Tuning an antibody Fv against rat C-C motif chemokine 20

The surface this antibody covers on rat C-C motif chemokine 20 is part loop and part sheet. The chemokine's N-terminal stretch offers exposed backbone, a phenylalanine, an aspartate and a leucine, while a neighbouring strand offers a hydrogen-bonding edge and basic side chains.

The target sequence is: SNFDCCLTYTKNVYHHARNFVGFTTQMADEACDINAIIFHLKSKRSVCADPKQIWVKRILHLLSLRTKKM

The starting Fv is: VH: QVQLVQSGAEVKKPGASVKVSCKAFGYTSDDYLSHWVRQAPGQGLEWVGWILLSKGSTRYAQKFQGRVTMTRDTSISTAYMELSRLRSDDTAVYYCARRNATEHGGLISWGQGTMVTVSS VL: DIQMTQSPSSVSASVGDRVTIACQASQYISDLLNWYQQRPGKAPQLLIYAADVLASGVPSRFSGSGSGTDFTLTINSLQPEDFATYYCQQSYRSLITFGGGTKLEIK

A model of the two together, with the target as the first chain:
Amino acid sequence: SNFDCCLTYTKNVYHHARNFVGFTTQMADEACDINAIIFHLKSKRSVCADPKQIWVKRILHLLSLRTKKM
Amino acid sequence: QVQLVQSGAEVKKPGASVKVSCKAFGYTSDDYLSHWVRQAPGQGLEWVGWILLSKGSTRYAQKFQGRVTMTRDTSISTAYMELSRLRSDDTAVYYCARRNATEHGGLISWGQGTMVTVSS
Amino acid sequence: DIQMTQSPSSVSASVGDRVTIACQASQYISDLLNWYQQRPGKAPQLLIYAADVLASGVPSRFSGSGSGTDFTLTINSLQPEDFATYYCQQSYRSLITFGGGTKLEIK
Repeated sequence: SNFDCCLTYTKNVYHHARNFVGFTTQMADEACDINAIIFHLKSKRSVCADPKQIWVKRILHLLSLRTKKM
Repeated sequence: QVQLVQSGAEVKKPGASVKVSCKAFGYTSDDYLSHWVRQAPGQGLEWVGWILLSKGSTRYAQKFQGRVTMTRDTSISTAYMELSRLRSDDTAVYYCARRNATEHGGLISWGQGTMVTVSS
Repeated sequence: DIQMTQSPSSVSASVGDRVTIACQASQYISDLLNWYQQRPGKAPQLLIYAADVLASGVPSRFSGSGSGTDFTLTINSLQPEDFATYYCQQSYRSLITFGGGTKLEIK
């Protein structure tokens, strides 16, 4: 069974990674209709984001820097 | 804060159709899945389906496939559920409920319910 | 279909008691399990999401736990307003399903 797929993307734009603890990648396939980055918040909520958006790529980069410092 | 107000109680004969409305008050920038959940007298909650308000796409429980149609009119912030070929076991309170479509979470807002009675 | 089984179907308790309600999924659902409270004659209200995160405005006497297939809702020090029916609901799939409910009655 599939994890609950993102069906659309947030219209919010995030400029900082401080509220995010990580992400999951959703690939479009027979179970999910769209590609998405699912950002995970400290509150255990998740935010569906468009992988093509510049702010999303920036947040992914910022999260990668966090793991390198560890 | 989104407030969901549903249309009034309906009494129908078997074989008829019913269309229940769910109007939202209080706007947000986020998109929503508008779910419909029914509850027969003295029974538990049963999911009927959802409509994605921005796109109009729908998913229905298999039990209702072919008998239910969900639509929306974004200009008046209203979702609709129509159930056809009614039977006595469709007697229930029908709730609309919303989940933020861009987040994973629960059904954060619920309408007051619409009693639909199907009697021969 | 992911089936959700709640136990017990009803429980009788007094104000001040601690009550635990169980919910079991027929397959793995991670922590994507929500709990709802339904007072008599009222619509359900979201109580807990993601197995253990209290929804806004929910008193701290409510707590949730579990992951995978087995989940619990615990109410510490029951209050009169807590006598209601409680439902679990999986959100692992967008084709959501509810448990059968647990009615919490005053003893």

Numbering is sequential along each chain, with no antibody scheme applied. Every structure and binding effect here is computed, and none is measured.

At the start, heavy Leu33 and Trp50 rest against target Leu7, whose backbone bonds to heavy Lys55. Heavy Thr102 and His104 pair backbone to backbone with target Cys48 and Ser46, and heavy Arg99 forms a salt bridge with target Asp4. The light chain covers target Phe3, Lys44 and Arg45. Each variant is made from the best design so far, the working design, and its mutations are kept only if it improves on that design.

The binder with light Asp52Phe and Val53Asn is predicted to fall far short of the starting design. Light Asp52 pairs with the charge of target Lys44, and light Val53 lies against the same lysine. The variant has no reliable pose, but it plausibly suffers from giving up both a countercharge and a small nonpolar neighbour for that side chain.

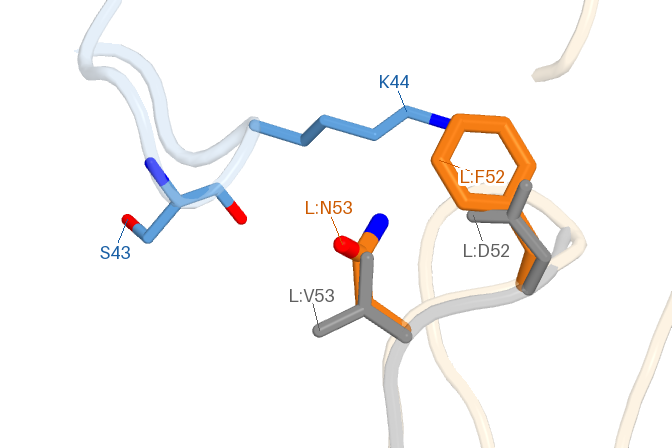
Light Asp52Phe and Val53Asn are laid onto the earlier pose by target Ser43 and Lys44, with old side chains gray, new ones orange and target residues blue. Dashes in these pictures mark polar contacts in a single prediction; the text follows the consensus of the predictions, so the two can differ.

Should light Gln27His and Val53Ser be adopted, the target is expected to be held more weakly. Light Gln27 has no lasting contact, so suspicion falls on light 53, where serine offers target Lys44 less hydrocarbon than valine does. The pose is uncertain, however, and either mutation could contribute.

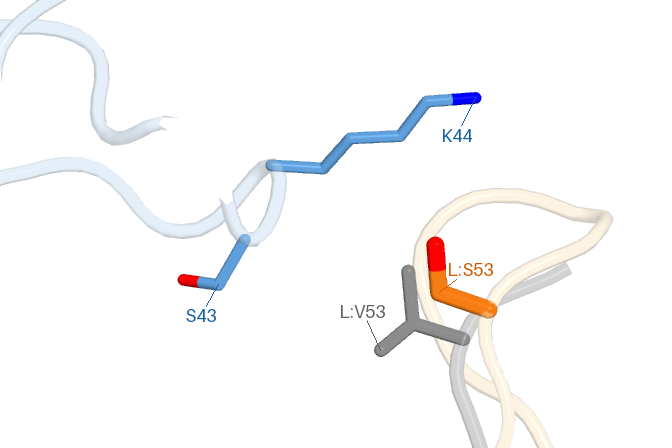
Light Val53Ser is shown beside target Ser43 and Lys44.

Heavy Ser29Leu with light Ala50Glu, set against the working design, is computed to do far worse. Heavy Ser29 makes no steady contact, whereas light Ala50 sits against target Lys44. A glutamate beside a lysine sounds attractive, but it may not fit where a methyl group does. No dependable pose is available to check this.

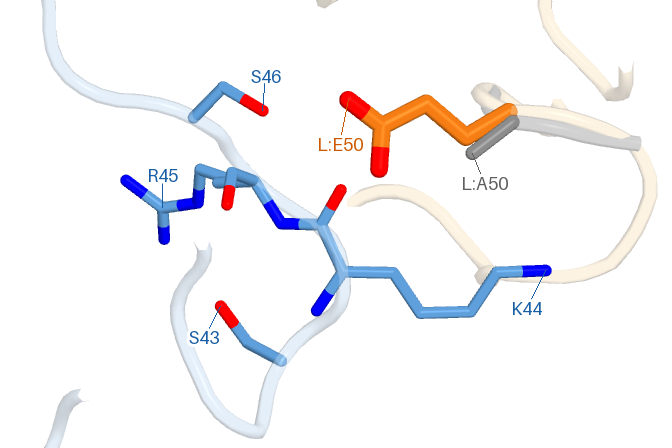
Light Ala50Glu is laid onto the earlier pose near target Ser43, Lys44, Arg45 and Ser46.

The variant with heavy Glu103Arg and light Val53Thr is predicted to underperform the working design badly. Heavy Glu103 only grazes target Arg45, Ser46 and Val47, yet reversing its charge could bring repulsion near this basic strand. Threonine also puts a hydroxyl where valine meets target Lys44. The new contacts cannot be assigned confidently.

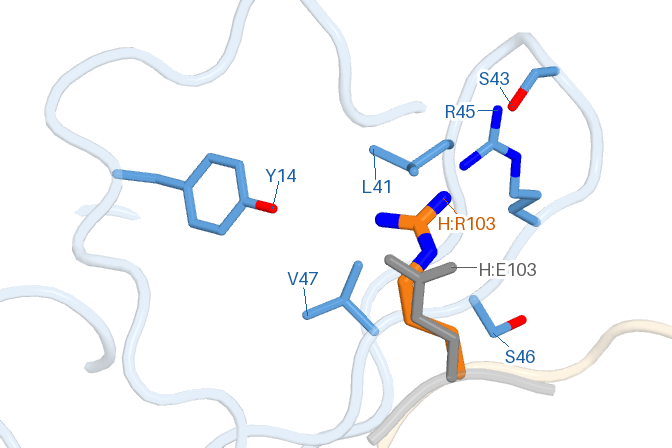
Heavy Glu103Arg is overlaid on the earlier pose among target residues including Arg45, Ser46 and Val47.

If heavy Ala101Ser and Glu103Arg are adopted, the modelled hold on the target becomes much weaker. Heavy Ala101 merely brushes target Thr8, and again no trustworthy pose emerges. Both variants carrying heavy Arg103 do very poorly, which implicates the charge reversal without isolating it.

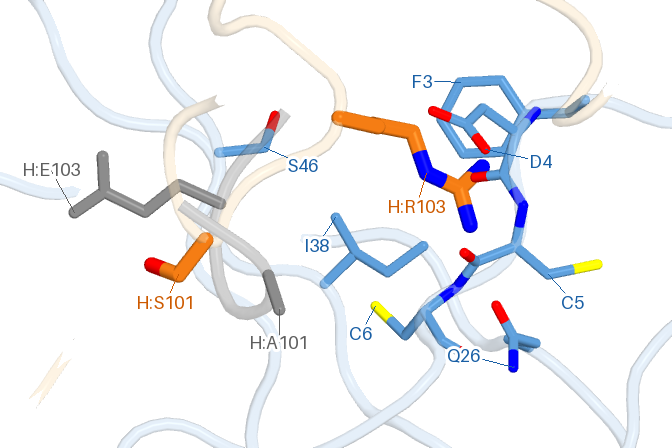
Heavy Ala101Ser and Glu103Arg are overlaid on the earlier pose with target residues including Phe3, Asp4, Ile38 and Ser46.

The pairing of heavy Thr102Met and light Arg93Ser is predicted to trail the working design. Besides its backbone bond, heavy Thr102 nestles against target Thr8, Tyr9 and Thr10, while light Arg93 skims the target's N-terminus. A compact, branched threonine may suit strand pairing better than methionine, although the variant's pose is unresolved.

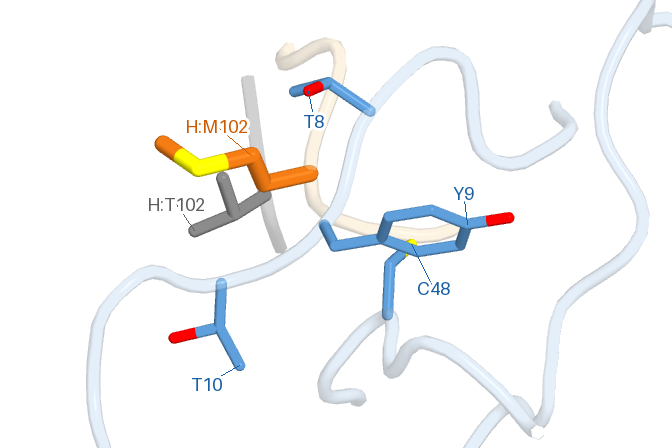
Heavy Thr102Met is shown with target Thr8, Tyr9, Thr10 and Cys48.

The binder with light Leu32Ser and Tyr92Trp is predicted to outbind the working design. Both old side chains lean on target Phe3. Tryptophan keeps that packing, though the backbone bond from light 92 to target Asp4 goes, and serine now hydrogen bonds to the backbone of target Phe3. Light Ser30 also engages target Ser1 and Phe3, and heavy His104 reaches target Asn2. Perhaps the smaller residue makes room for the larger ring. Both mutations are carried forward.

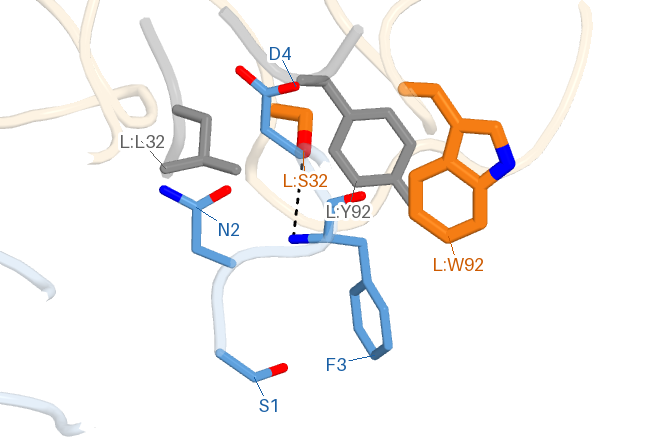
Light Leu32Ser and Tyr92Trp are shown around target Ser1, Asn2, Phe3 and Asp4.

Should heavy Thr102Trp and light Arg93Trp be adopted, a looser grip is expected. In the new working design, light Arg93 bonds to the backbone of target Phe3, forms a salt bridge with target Asp29 and touches target Cys32. Tryptophan retains only the last of these. Heavy Trp102 preserves the strand pairing, so losing the arginine may be the greater cost.

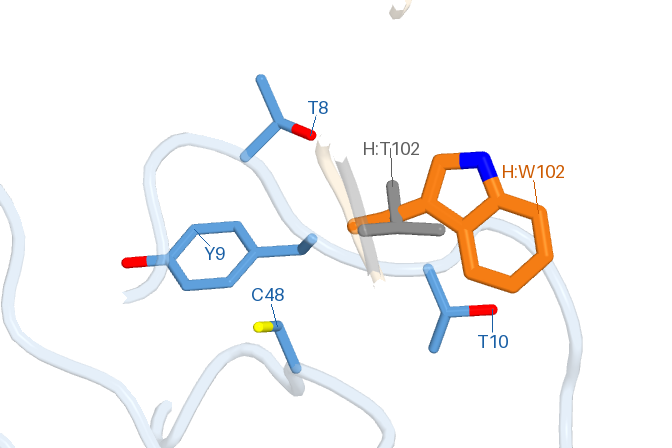
Heavy Thr102Trp is shown against target Thr8, Tyr9, Thr10 and Cys48.

Light Asp31Lys alone is computed to outperform the working design. The aspartate began in a salt bridge with target Lys44, but by now it only brushes target Ser1 and Asn2. The lysine hardly reaches target Asn2, while heavy Arg59 gains a bond to the backbone of target Ala31. The local contacts do not explain the gain. The mutation is kept.

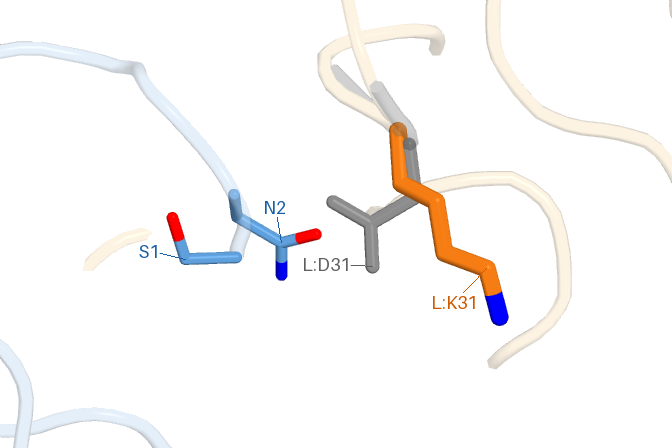
Light Asp31Lys is shown near target Ser1 and Asn2.

The binder with light Ser32Asp and Ser94Ile is predicted to lag far behind the working design. Light Ser32 bonds to the backbone of target Phe3, and light Ser94 sits against target Cys5. Aspartate cannot donate a hydrogen bond as serine can, and isoleucine may crowd the cysteine, but without a reliable pose both ideas remain conjecture.

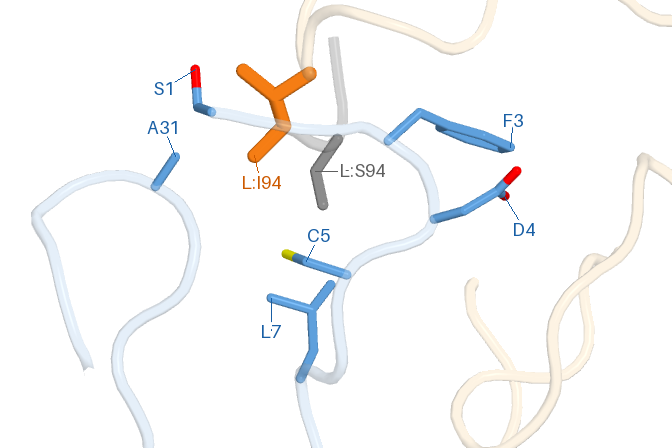
Light Ser94Ile is shown among target residues including Asp4, Cys5 and Leu7.

With heavy Arg99His and light Val53Trp in place, the target is expected to be held far more weakly. Histidine drops the salt bridge to target Asp4, while tryptophan spreads from target Lys44 onto Lys42 and Ser43. Nearby light residues gain contacts, but heavy Asp31 loses target Lys11, and light Arg93 and Ser94 lose their respective bond to target Phe3 and packing on Cys5. Extra contact at the strand may come at the expense of fit elsewhere.

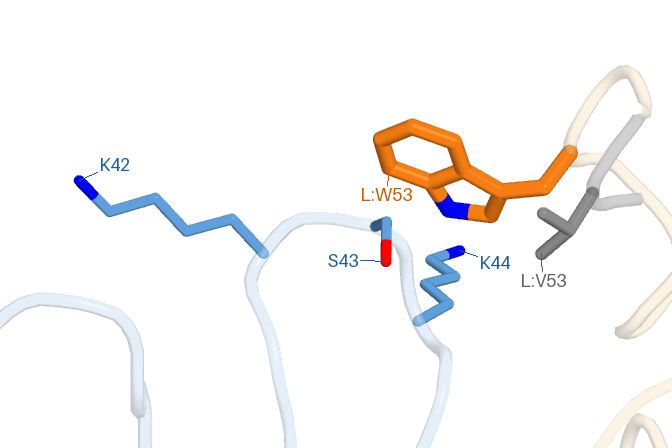
Light Val53Trp is shown beside target Lys42, Ser43 and Lys44.

Heavy Arg99Asn together with His104Lys stands below the working design in predicted binding. Heavy His104 lies against target Asp4, Ile38 and Ser46, bonding to the backbone of both loop and strand, whereas lysine only grazes target Ser1. The pose shifts, heavy 99 loses its salt bridge, and heavy Thr102 loses its bond to target Cys48. The histidine probably helps keep heavy CDR3 in register.

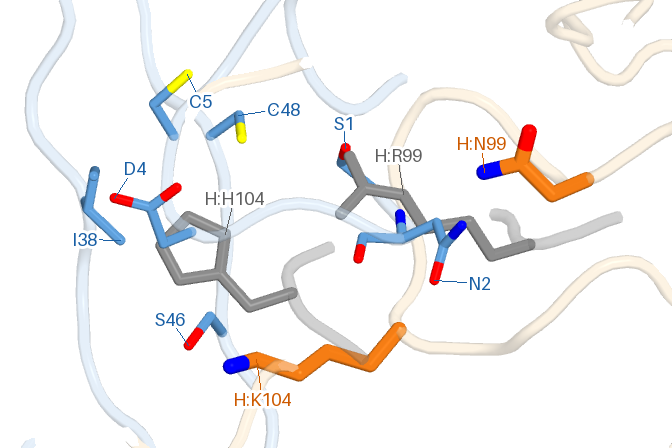
Heavy Arg99Asn and His104Lys are shown with target residues including Ser1, Asp4, Ile38 and Ser46.

The variant with heavy Arg59Lys and light Ser94Ile is modelled as binding much less well than the working design. It alters the residues that bond to target Ala31 and touch target Cys5, and it cannot be placed with confidence. Light Ile94 recurs in a large loss, suggesting little room for a bulky branched side chain there.

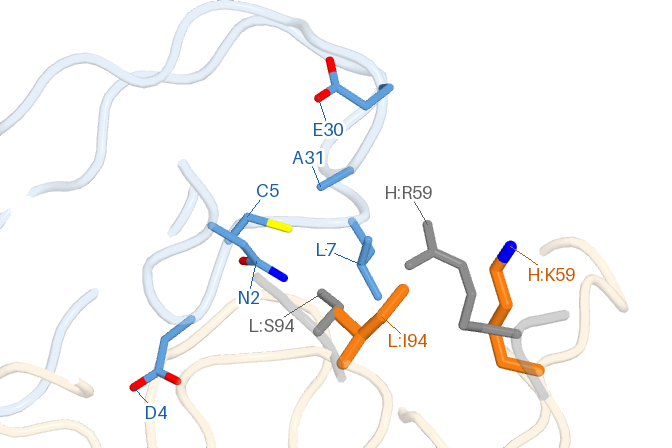
Heavy Arg59Lys and light Ser94Ile are shown with target residues including Cys5, Leu7 and Ala31.

Should light Val53Glu be adopted, the predicted hold weakens. Glutamate keeps valine's packing on target Lys44 and even adds a salt bridge, but heavy His104 loses its backbone pairing with target Ser46. An exposed ion pair often earns little, and here it may not repay the disturbance along the strand.

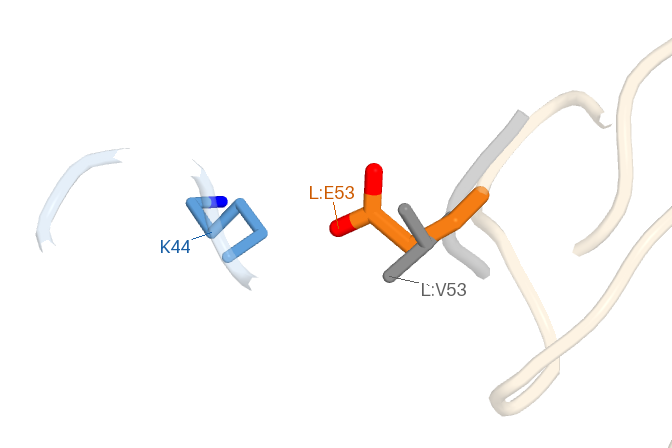
Light Val53Glu is shown next to target Lys44.

Light Lys31Leu plus Arg93Tyr is computed to underperform the working design by a wide margin. Light Lys31 scarcely meets the target, whereas light Arg93 lies across target Phe3, Ala31 and Cys32 and pairs with Asp29. The new pose is uncertain, but tyrosine's inability to supply that charge is a likely factor.

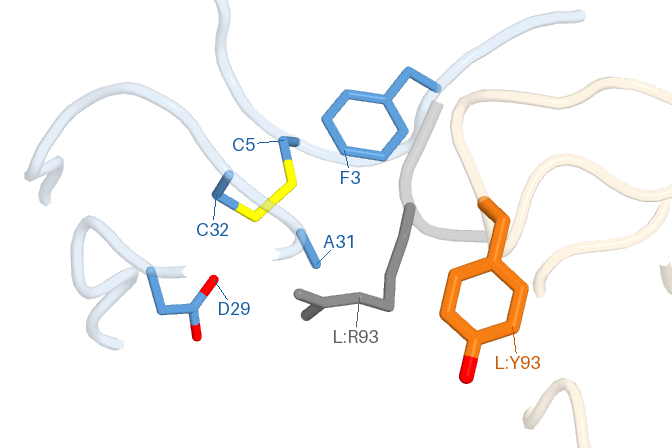
Light Arg93Tyr is shown with target Phe3, Cys5, Asp29, Ala31 and Cys32.

The binder with heavy Arg99Lys and Leu107Glu is predicted to outbind the working design. The salt bridge to target Asp4 disappears, and heavy 107 has no steady contact before or after. Heavy Leu52 picks up target Thr8 and light Ser30 engages target Asn2, while heavy Arg59, heavy His104 and light Ser32 give up contacts. This trade does not clearly explain the gain, though it shows the bridge is dispensable here. Both mutations are kept.

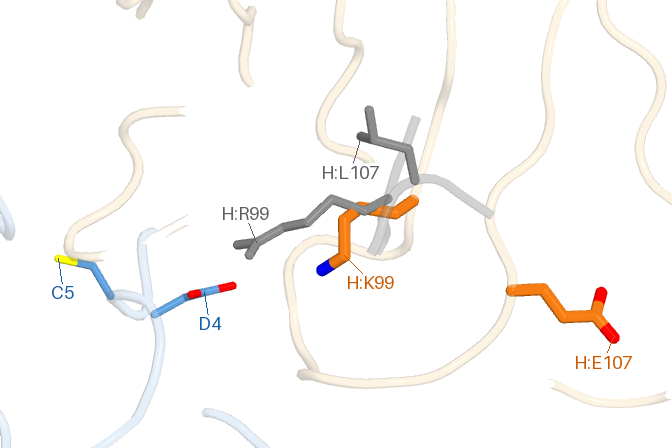
Heavy Arg99Lys and Leu107Glu are shown with target Asp4 and Cys5.

If heavy Trp50Leu and light Ser30Asn are adopted, the target is expected to be held less tightly. Leucine still touches target Leu7, but heavy Leu52 and Lys55 let go of it. Light Asn30 merely skims target Asn2, where serine both packed and bonded. Loosening at either site could outweigh a new salt bridge from heavy Arg59 to target Asp33.

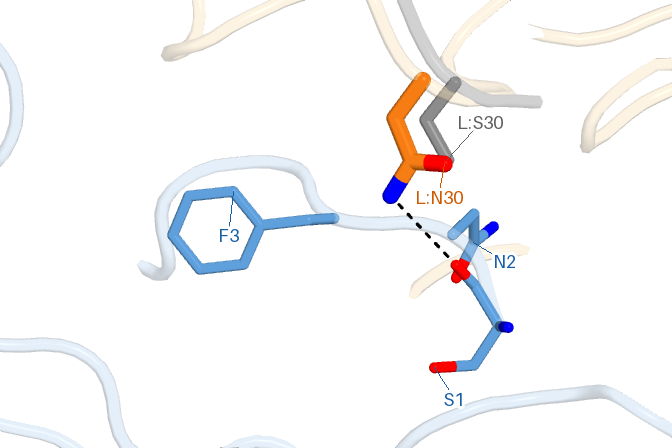
Light Ser30Asn is shown beside target Ser1, Asn2 and Phe3.

Light Ile29Asn with Lys31Asp, set against the working design, comes out ahead in predicted binding. Isoleucine had no steady contact and lysine only a glancing one, but both positions now form hydrogen bonds with target Asn2 through backbone atoms, as light Ser30 loses its own. Heavy His104 trades some packing for a further bond to target Ser46, and light Tyr49 and Ala50 settle on target Arg45 and Lys44. Restoring the original aspartate suggests that the best residue at light 31 depends on its neighbours. Both mutations are kept.

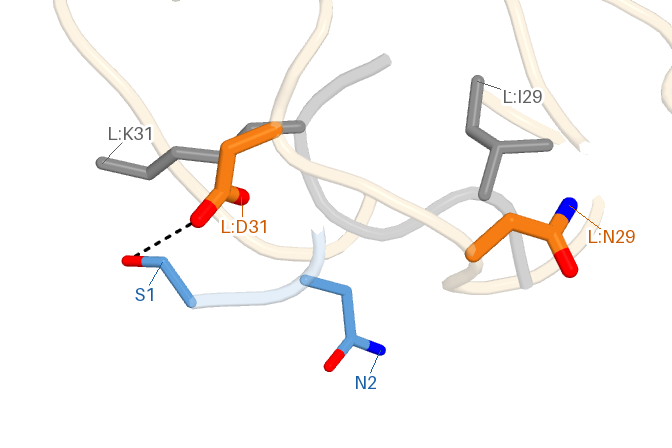
Light Ile29Asn and Lys31Asp are shown with target Ser1 and Asn2.

This is the best design overall, predicted to bind far better than the start. It carries heavy Arg99Lys and Leu107Glu with light Ile29Asn, Leu32Ser and Tyr92Trp.

Its sequence is: VH: QVQLVQSGAEVKKPGASVKVSCKAFGYTSDDYLSHWVRQAPGQGLEWVGWILLSKGSTRYAQKFQGRVTMTRDTSISTAYMELSRLRSDDTAVYYCARKNATEHGGEISWGQGTMVTVSS VL: DIQMTQSPSSVSASVGDRVTIACQASQYNSDSLNWYQQRPGKAPQLLIYAADVLASGVPSRFSGSGSGTDFTLTINSLQPEDFATYYCQQSWRSLITFGGGTKLEIK

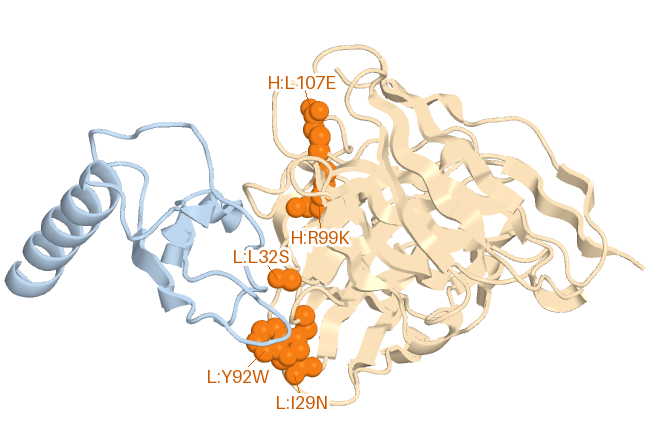
The whole final complex has the target in pale blue and the binder in pale orange, with side chains that differ from the start as orange spheres.

The predictions favor a binder that follows this target's backbone closely. Heavy Thr102 and His104 pair with the strand at target Cys48 and Ser46, and a compact threonine and a hydrogen-bonding ring appear to suit those places. Target Leu7 is best served by a hydrophobic cradle of heavy Leu33, Trp50 and Leu52. At the target's N-terminus, the favored arrangement is a broad aromatic at light 92, small polar residues at light 29 to 32 and 94, and an arginine at light 93 reaching target Asp29. Around target Lys44, it is small nonpolar residues at light 50 and 53, with the countercharge at light 52.

The predictions argue against positive charge at heavy 103, bulk at heavy 102 or light 94, and replacing heavy His104, light Arg93 or light Val53, though only the valine is tested by a lone mutation. They also favor preserving backbone pairing over collecting salt bridges, since a variant can gain a bridge and fall behind, or lose one and move ahead.